# Mutating a helical minibinder against a DUF6504 family protein

The starting design is an 87-residue minibinder that lays two helices against its target, a DUF6504 family protein from Alicyclobacillus (possibly one domain of it).

Target sequence: MSRIVERPIQSIQTNDRGEPVAWLDRGVTHRVVEILDAWREAGNWWEDEPNRAMYRVLTSENYVYDLEESEGKWKVYKVWD

Starting design: GPSEEERLEVLKQVHAKIKAILRRRTRRVEALARGLGAAERRELYAAHARVFRRYSQFRYNLKQEFLSGAFSDEAYRRAKEFLAQPQ

Computed backbone of the complex, before any changes:
């Protein structure tokens, strides 16, 4: 099951390619062990809405999350159960 | 052929149609998943993710083609055909 949550991430580590490595969420550090997929989503670019970089990640605790980055701001977009 | 304004309007419509298709598909997938075991759920979500990525890539490519001036008459025709298809 998946749930769209759109929860802002205040603390995230990225590698030199800008890919997520670890993030802090409510006192828990989530560590990325594998990037399962990566893609870009176009916004309403005619209204200057920026693209979003999307990452589907597997964590060390075997959970899957979709993370979103836009203009340097990160959020947990979707949680996969 | 079509004006730049006509091309942009078609792209806005394609963008909106894909958004609606994906929203409806996601709701259907989540409803189906409630009745499945873990392995079947994973396969269902994997299939849905592949479809979602194809549509996301399609919208991104259309944006890039439009902004670069590479959005051809053929691309415009394909977009119109897509809009004419039932959802």
């Amino acid at each position: 099951m998946s749930r769209i949550v759109e929860r802002p991430i205040q603390s995230i580590q990225t590698n030199d390619r800008g890919e997520p490595v670890a993030w802090l969420d409510r006192g828990v550090t989530h560590r990325v062990v594998e990037i399962l997929d990566a893609w870009r989503e176009a916004g309403n670019w005619w209204e200057d809405e920026p693209n979003r970089a999307m990452y589907r990640v597997l964590t060390s605790e075997n959970y899957v999350y979709d993370l979103e980055e836009s203009e340097g701001k990160w959020k947990v977009y979707k949680v996969w159960d | 052929g079509p004006s730049e304004e006509e091309r942009l309007e078609v792209l806005k419509q394609v963008h909106a149609k894909i958004k609606a298709i994906l929203r409806r598909r996601t709701r259907r997938v989540e409803a189906l998943a409630r009745g499945l075991g873990a392995a079947e759920r994973r396969e269902l979500y994997a299939a849905h993710a592949r479809v979602f990525r194809r549509y996301s890539q399609f919208r991104y490519n259309l944006k890039q083609e439009f902004l670069s001036g590479a959005f051809s008459d053929e691309a415009y025709r394909r977009a119109k055909e897509f809009l004419a298809q039932p959802q």

At one end of the site, binder L8, L11, K63, F66 and L67 surround the target's loop residue W45, while binder K12 and H15 meet target W46. In the middle, binder R53 pairs with target D37 on a strand. At the other end, binder E30 and Y45 reach the target's termini.

Every structure and every effect on binding here is computed from a model of the interface, and none is measured. Each trial mutates the working design, the best one so far.

## Trial 1: R53→E

Binder R53, on helix 2, forms a salt bridge with target D37. With glutamate there, predicted affinity decreases and the mutation is dropped. The model cannot place the variant reliably, probably because an attractive charge pair has become a repulsive one.

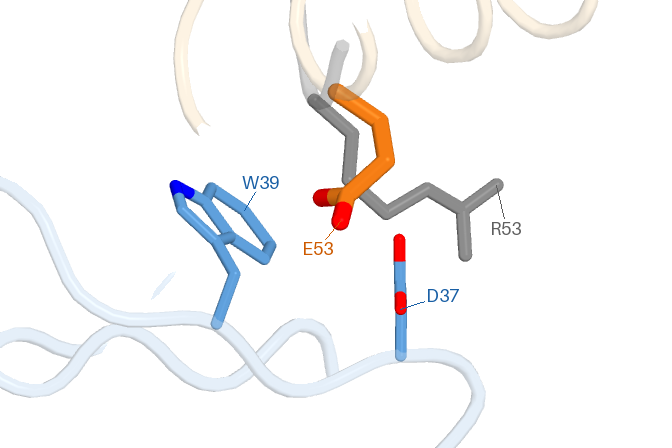
R53→E overlaid on the earlier pose near target D37 and W39, with the old side chain gray, the new one orange and target residues blue. Throughout, dashed lines are the polar contacts of just the one model drawn; only those that persist from model to model count as bonds in the text.

## Trial 2: R53→G + K63→E

Binder R53 pairs with target D37, and binder K63 lies against target W45 while hydrogen bonding to target N51. The variant is a poorer predicted binder and is set aside. Its pose is uncertain. Losing the salt bridge, loosening the helix with glycine and reversing the charge beside the tryptophan could each contribute.

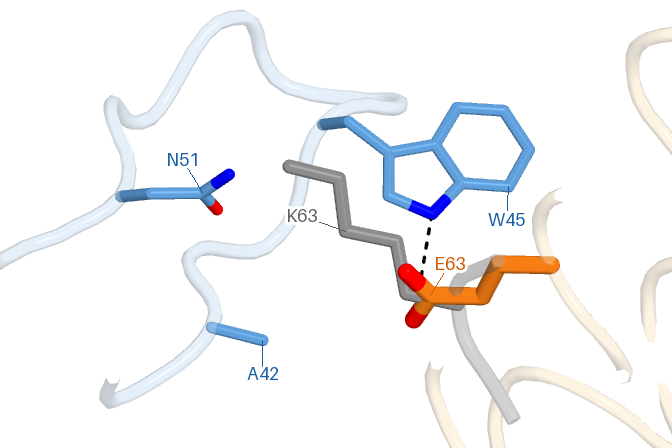
K63→E with target A42, W45 and N51.

## Trial 3: K12→I

On helix 1, binder K12 rests against target W46. Isoleucine is predicted to weaken binding, so lysine stays. No dependable pose emerges. A long, positive side chain may suit the indole face better than a short, branched one.

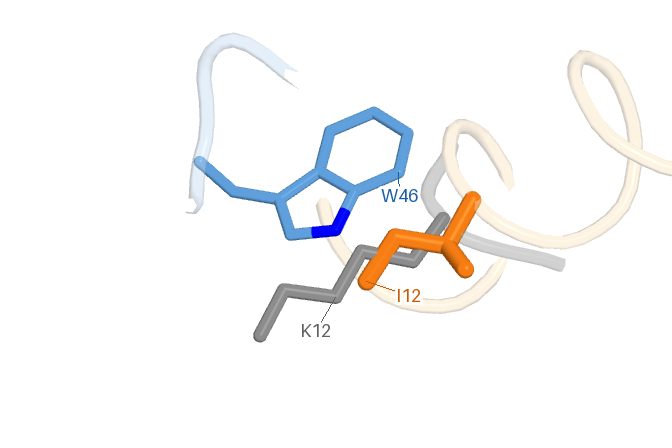
K12→I beside target W46.

## Trial 4: E30→Q

Binder E30 hydrogen bonds to target S2. Predicted affinity is essentially unchanged with glutamine, and the working design keeps E30. Q30 bonds to the backbone of target S2, which suggests that a polar link here does not need a negative charge.

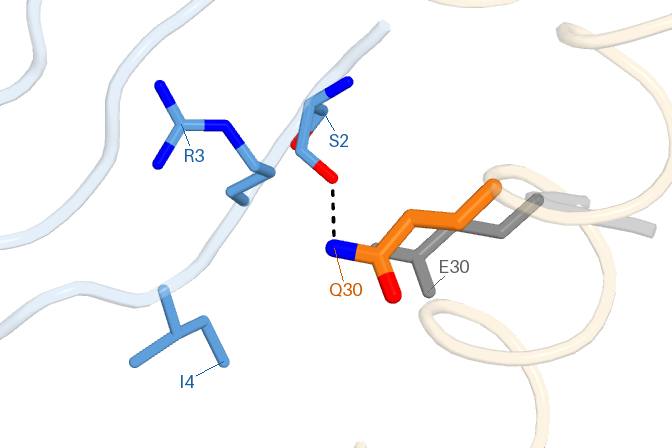
E30→Q with target S2, R3 and I4.

## Trial 5: E4→R + H15→K + Y45→L

Binder E4 has no consistent partner, H15 touches target A42, G43 and W46, and Y45 touches target M1 and W80. Together the mutations are predicted to diminish binding and are discarded. The variant has no trustworthy placement. Both ends of the interface lose a ring, but the effect cannot be assigned to one mutation.

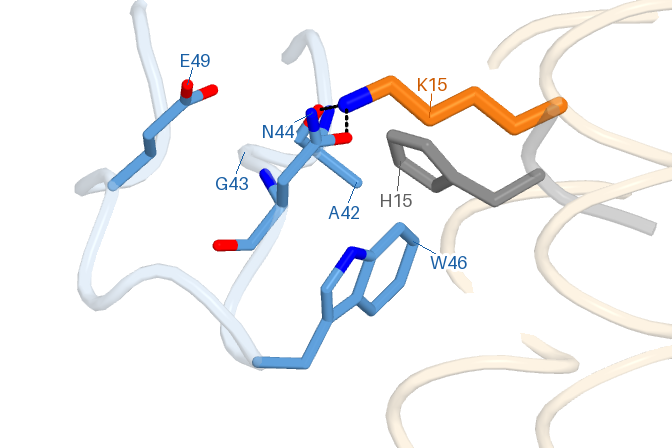
H15→K among target A42, G43, N44, W46 and E49.

## Trial 6: R53→F

Phenylalanine replaces the binder arginine that pairs with target D37. Predicted affinity decreases, and R53 is retained. The model again fails to settle on a pose. Since the new residue is neutral, leaving D37 without a positive partner seems costly even without repulsion.

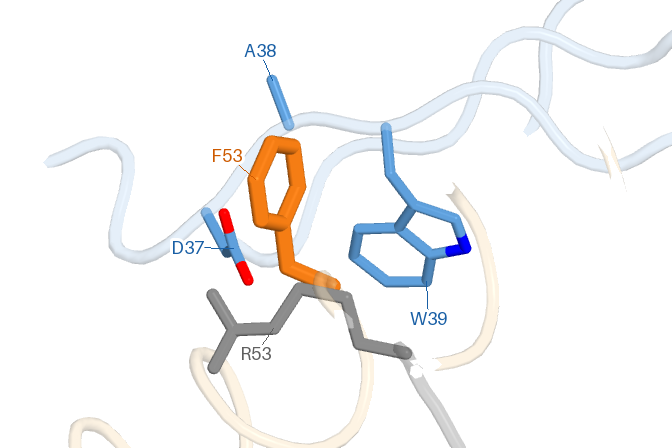
R53→F with target D37, A38 and W39.

## Trial 7: Q57→E

Binder Q57, on helix 2, makes no lasting contact with the target. Glutamate is predicted to boost binding greatly, and this variant becomes the working design.

E57 has no regular target partner either, so direct contacts do not explain the gain. Elsewhere, binder E30 adds contact with target M1 and a bond to the S2 backbone, binder R42 reaches target L36, and binder H15 leaves target A42. The new charge may act indirectly on how the helices sit.

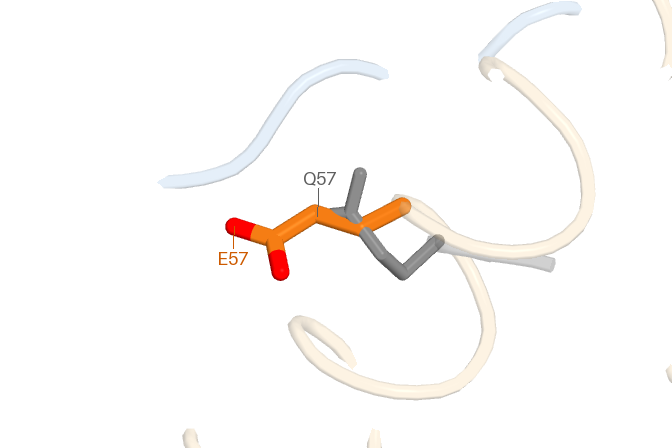
Q57→E, with no target residue near enough to draw.

## Trial 8: R41→Y + R53→M + F66→L

In the working design, binder R41 hydrogen bonds to the backbone of target D81. Binder R53 touches target W39 as well as pairing with D37, and binder F66 meets target W45. The combination is a far poorer predicted binder and is dropped. Its position on the target is unresolved. Removing both arginines and shrinking a neighbor of W45 plausibly disturbs the whole length of the site.

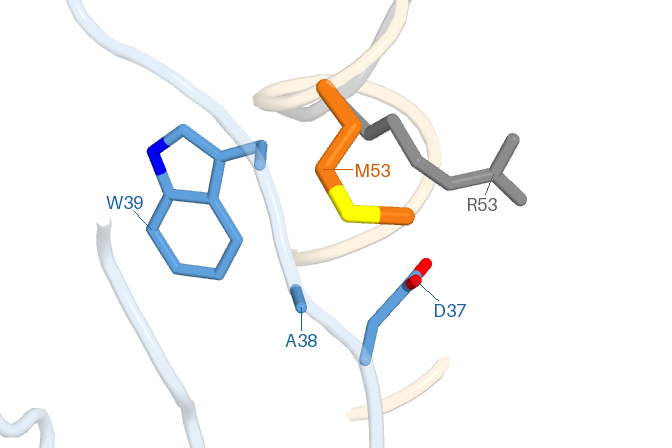
R53→M overlaid on the earlier pose, with target D37, A38 and W39.

## Trial 9: K12→Y + E30→R + L67→V

Binder K12 and L67 contact target W46 and W45 respectively, while binder E30 touches target M1 and bonds to S2. Predicted affinity decreases sharply, and none of the mutations is kept. The model offers no firm pose. Arginine may be unwelcome near the target's positive N-terminus, though the changes around the tryptophans could matter as much.

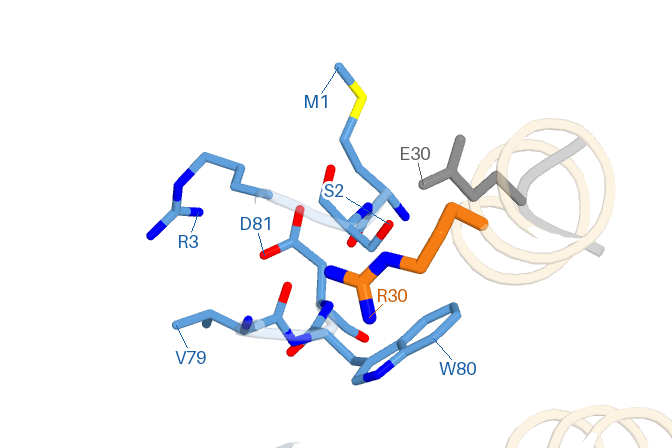
E30→R overlaid on the earlier pose, near target M1, S2, R3, V79, W80 and D81.

## Trial 10: R42→F + A46→V + L67→V

Binder R42 forms a salt bridge with target E34 and lies over target L36 and L58. Binder A46 also touches L36, and binder L67 meets target W45. This set is predicted to weaken binding greatly and is not adopted. No reliable complex emerges. Target E34 loses its partner, and both new valines are less suited to a helix, so several causes are possible.

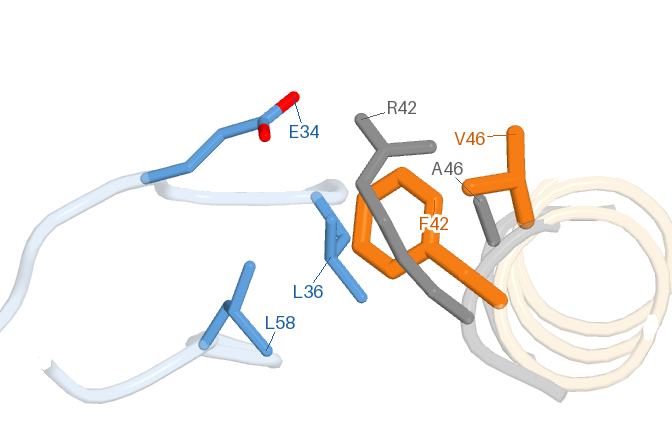
R42→F + A46→V overlaid on the earlier pose, with target E34, L36 and L58.

## Trial 11: Y45→K

Binder Y45 sits against target V64 and W80. It also bonds to the backbone of target D81 and, through its own backbone, to target R56. Lysine makes a much poorer predicted binder, so tyrosine stays. The pose becomes uncertain, probably because a positive charge fits badly in a hydrophobic patch bordered by R56.

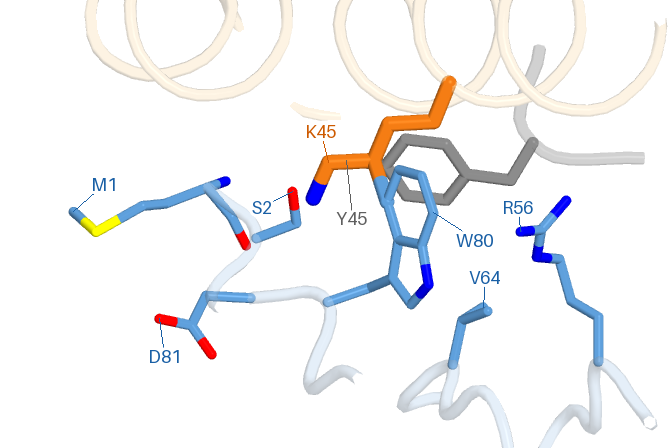
Y45→K among target M1, S2, R56, V64, W80 and D81.

## Trial 12: L8→A + F52→P

Binder L8 leans on target W45, and binder F52 on target W39. The pair is predicted to diminish binding severely and is discarded.

A8 only grazes W45, and P52 has no stable target contact. The binder shifts, with its R42 leaving target E34 and L36 for Y63 and its Y45 trading target R56 for M1. Proline probably distorts helix 2, although its effect cannot be separated from the lost leucine.

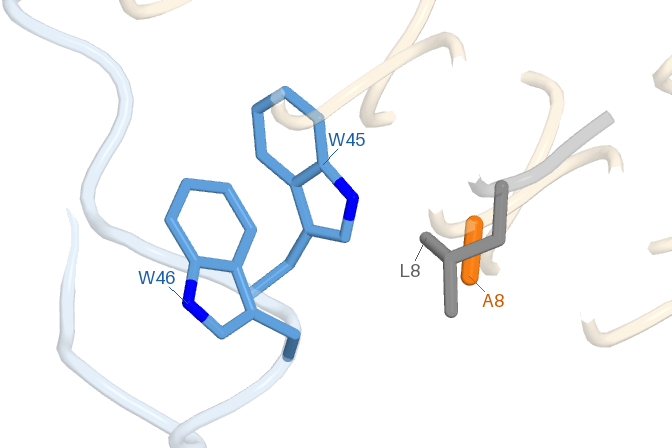
L8→A with target W45 and W46.

## Trial 13: R41→Y

Binder R41 hydrogen bonds to the backbone of the target's last residue, D81. With tyrosine, predicted affinity decreases steeply, and the working design is unchanged.

Y41 touches target L36 in a shifted pose. Binder E30 abandons target M1 and S2, pairing with target R56 but also approaching the like charge of target D66. The arginine appears to hold this end of the binder in register. This mutation alone could account for the loss in trial 8.

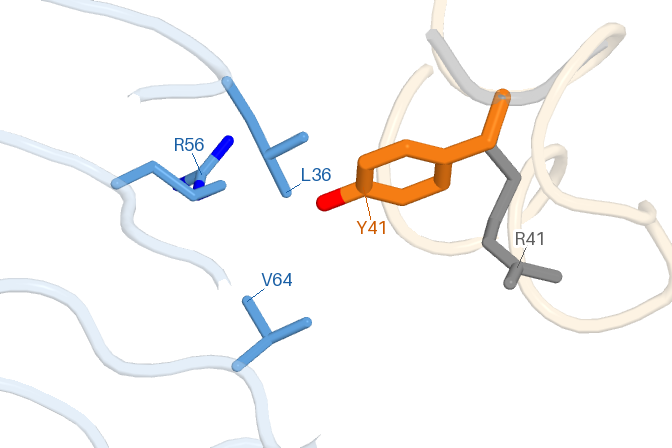
R41→Y with the old binder overlaid on the new pose, near target L36, R56 and V64.

## Trial 14: E30→L

Binder E30 touches target M1 and bonds to both the side chain and backbone of S2. Leucine is predicted to weaken binding substantially and is dropped. The model cannot position the variant with confidence. Unlike glutamine, leucine likely fills the space by the target's N-terminus without supplying a polar link.

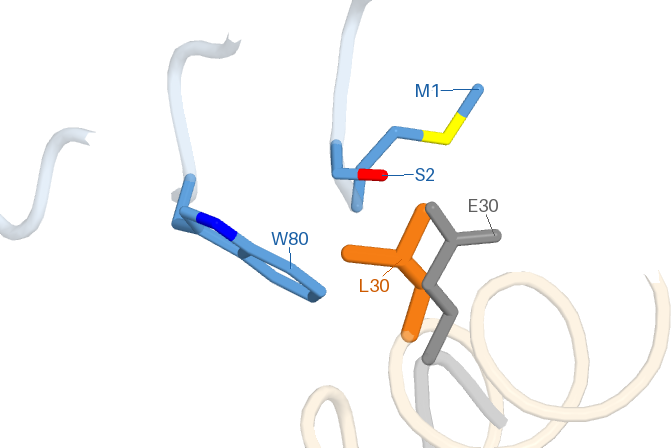
E30→L overlaid on the earlier pose, with target M1, S2 and W80.

## Trial 15: H15→F + Y45→L + A46→R

Binder H15 touches target W46, and binder A46 touches target L36. Binder Y45 covers target V64 and W80 and bonds to R56 and D81. The variant is a better predicted binder and becomes the working design.

F15 spreads across target A42, W45 and W46. L45 gives up the D81 bond but keeps the other contacts, suggesting that a nonpolar side chain suffices there. R46 lies over L36 and takes over the salt bridge to target E34 from binder R42. Binder R41 gains a bond to the backbone of target W80, and binder A49 meets target D37 and W39. Broader contact at the loop and the rearranged salt bridge may both help.

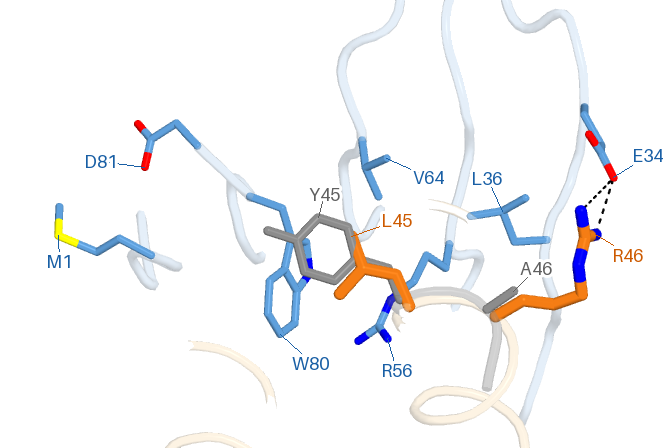
Y45→L + A46→R with target M1, E34, L36, R56, V64, W80 and D81.

## Trial 16: A38→G + R53→F + Y60→F

Binder A38 has no steady partner, and R53 contacts target D37 and W39. Binder Y60 lies against target R40, A42 and N51, hydrogen bonding to the last. Predicted affinity stays about level, so the mutations are not carried forward.

G38 remains out of contact, F53 touches W39, and F60 keeps its neighbors without the hydrogen bond. Binder R50 now forms a salt bridge with target D37. That substitute may explain why R53→F is tolerated here but was not in trial 6.

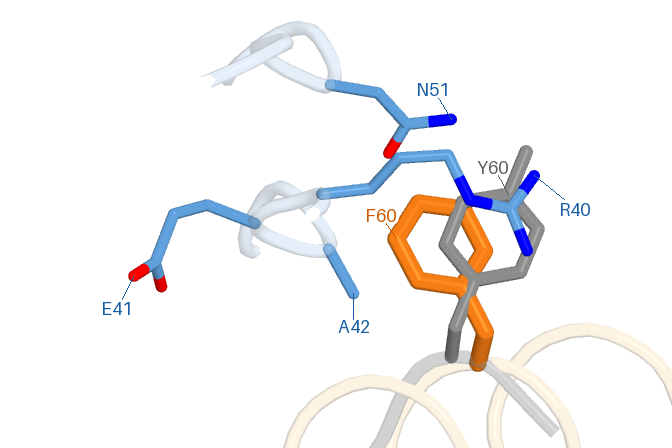
Y60→F with target R40, E41, A42 and N51.

## Trial 17: E30→G + F52→V

Binder E30 engages target M1 and S2, while binder F52 rests on target W39. The pair is predicted to strengthen binding and enters the working design.

G30 makes a backbone-to-backbone hydrogen bond with M1, and V52 still touches W39. Binder T26 gains contact with target W80, binder S56 switches its bond from target R40 to E41, and binder A49 leaves W39. Smaller side chains may let the helices settle closer, with glycine preserving a polar link through its backbone. Neither mutation is tested alone.

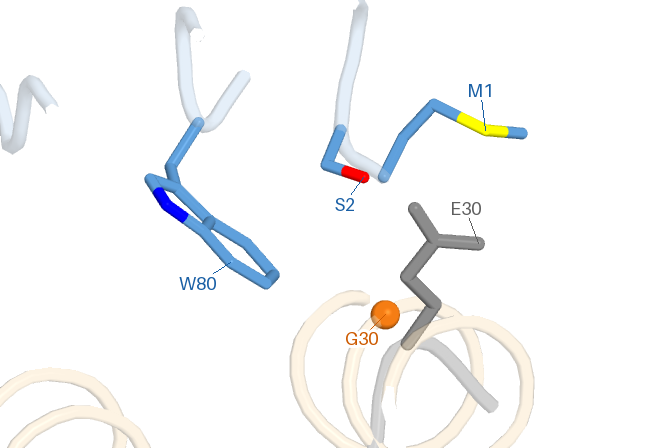
E30→G with target M1, S2 and W80.

## Trial 18: R46→A

Binder R46 pairs with target E34 and lies over L36. Restoring alanine is predicted to diminish binding greatly, so arginine stays.

A46 makes no persistent target contact. Binder L45 gains target M1, but binder T26, G30 and R42 lose their contacts with target W80, M1 and L36 respectively. Alanine served earlier while R42 paired with E34. That pairing does not return, so R46 appears to have become the anchor here.

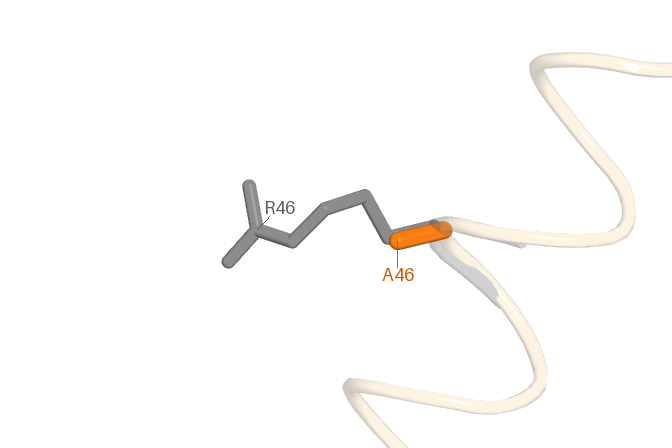
R46→A with the old binder overlaid on the new pose and no target residue near enough to draw.

## The final design

The best design comes from trial 17 and carries H15→F + E30→G + Y45→L + A46→R + F52→V + Q57→E. It is a far better predicted binder than the start, with a confidently modelled interface.

Final sequence: GPSEEERLEVLKQVFAKIKAILRRRTRRVGALARGLGAAERRELLRAHARVVRRYSEFRYNLKQEFLSGAFSDEAYRRAKEFLAQPQ

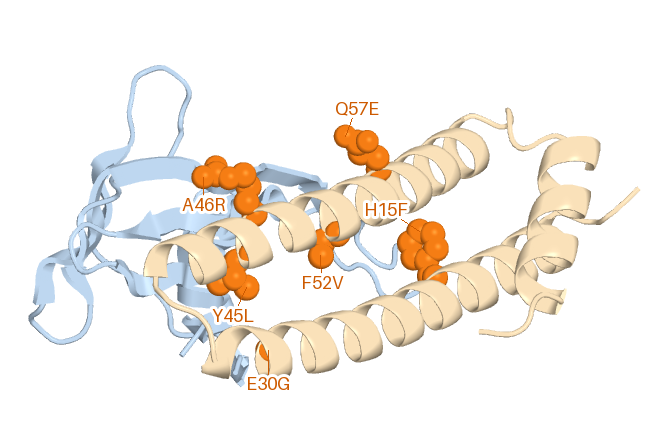
The final complex, with the target pale blue, the binder pale orange and side chains that differ from the start as orange spheres.

## What this target wants

At the target's W45 and W46 loop, the predictions favor a largely hydrophobic cradle of binder L8, L11, F15, F66 and L67, flanked by the long lysines K12 and K63.

Along the strands, they favor positive partners for the target's acids: binder R46 for E34, and R53 or a nearby arginine for D37. Binder V52 covers target W39, and Y60 lies by target R40 and N51. Glutamate is preferred at binder position 57, for reasons the contacts leave unclear.

At the target's termini, the predictions favor binder R41 bonding to the C-terminal backbone and leucine or tyrosine at binder position 45 against V64 and W80. Binder position 30 does best with a polar link to M1 or S2, from a side chain or a glycine backbone.

The predictions disfavor leaving target E34 or D37 unpaired. In the binder, they disfavor isoleucine at 12, leucine at 30, tyrosine at 41, lysine at 45, glutamate at 53 and, less certainly, proline within helix 2.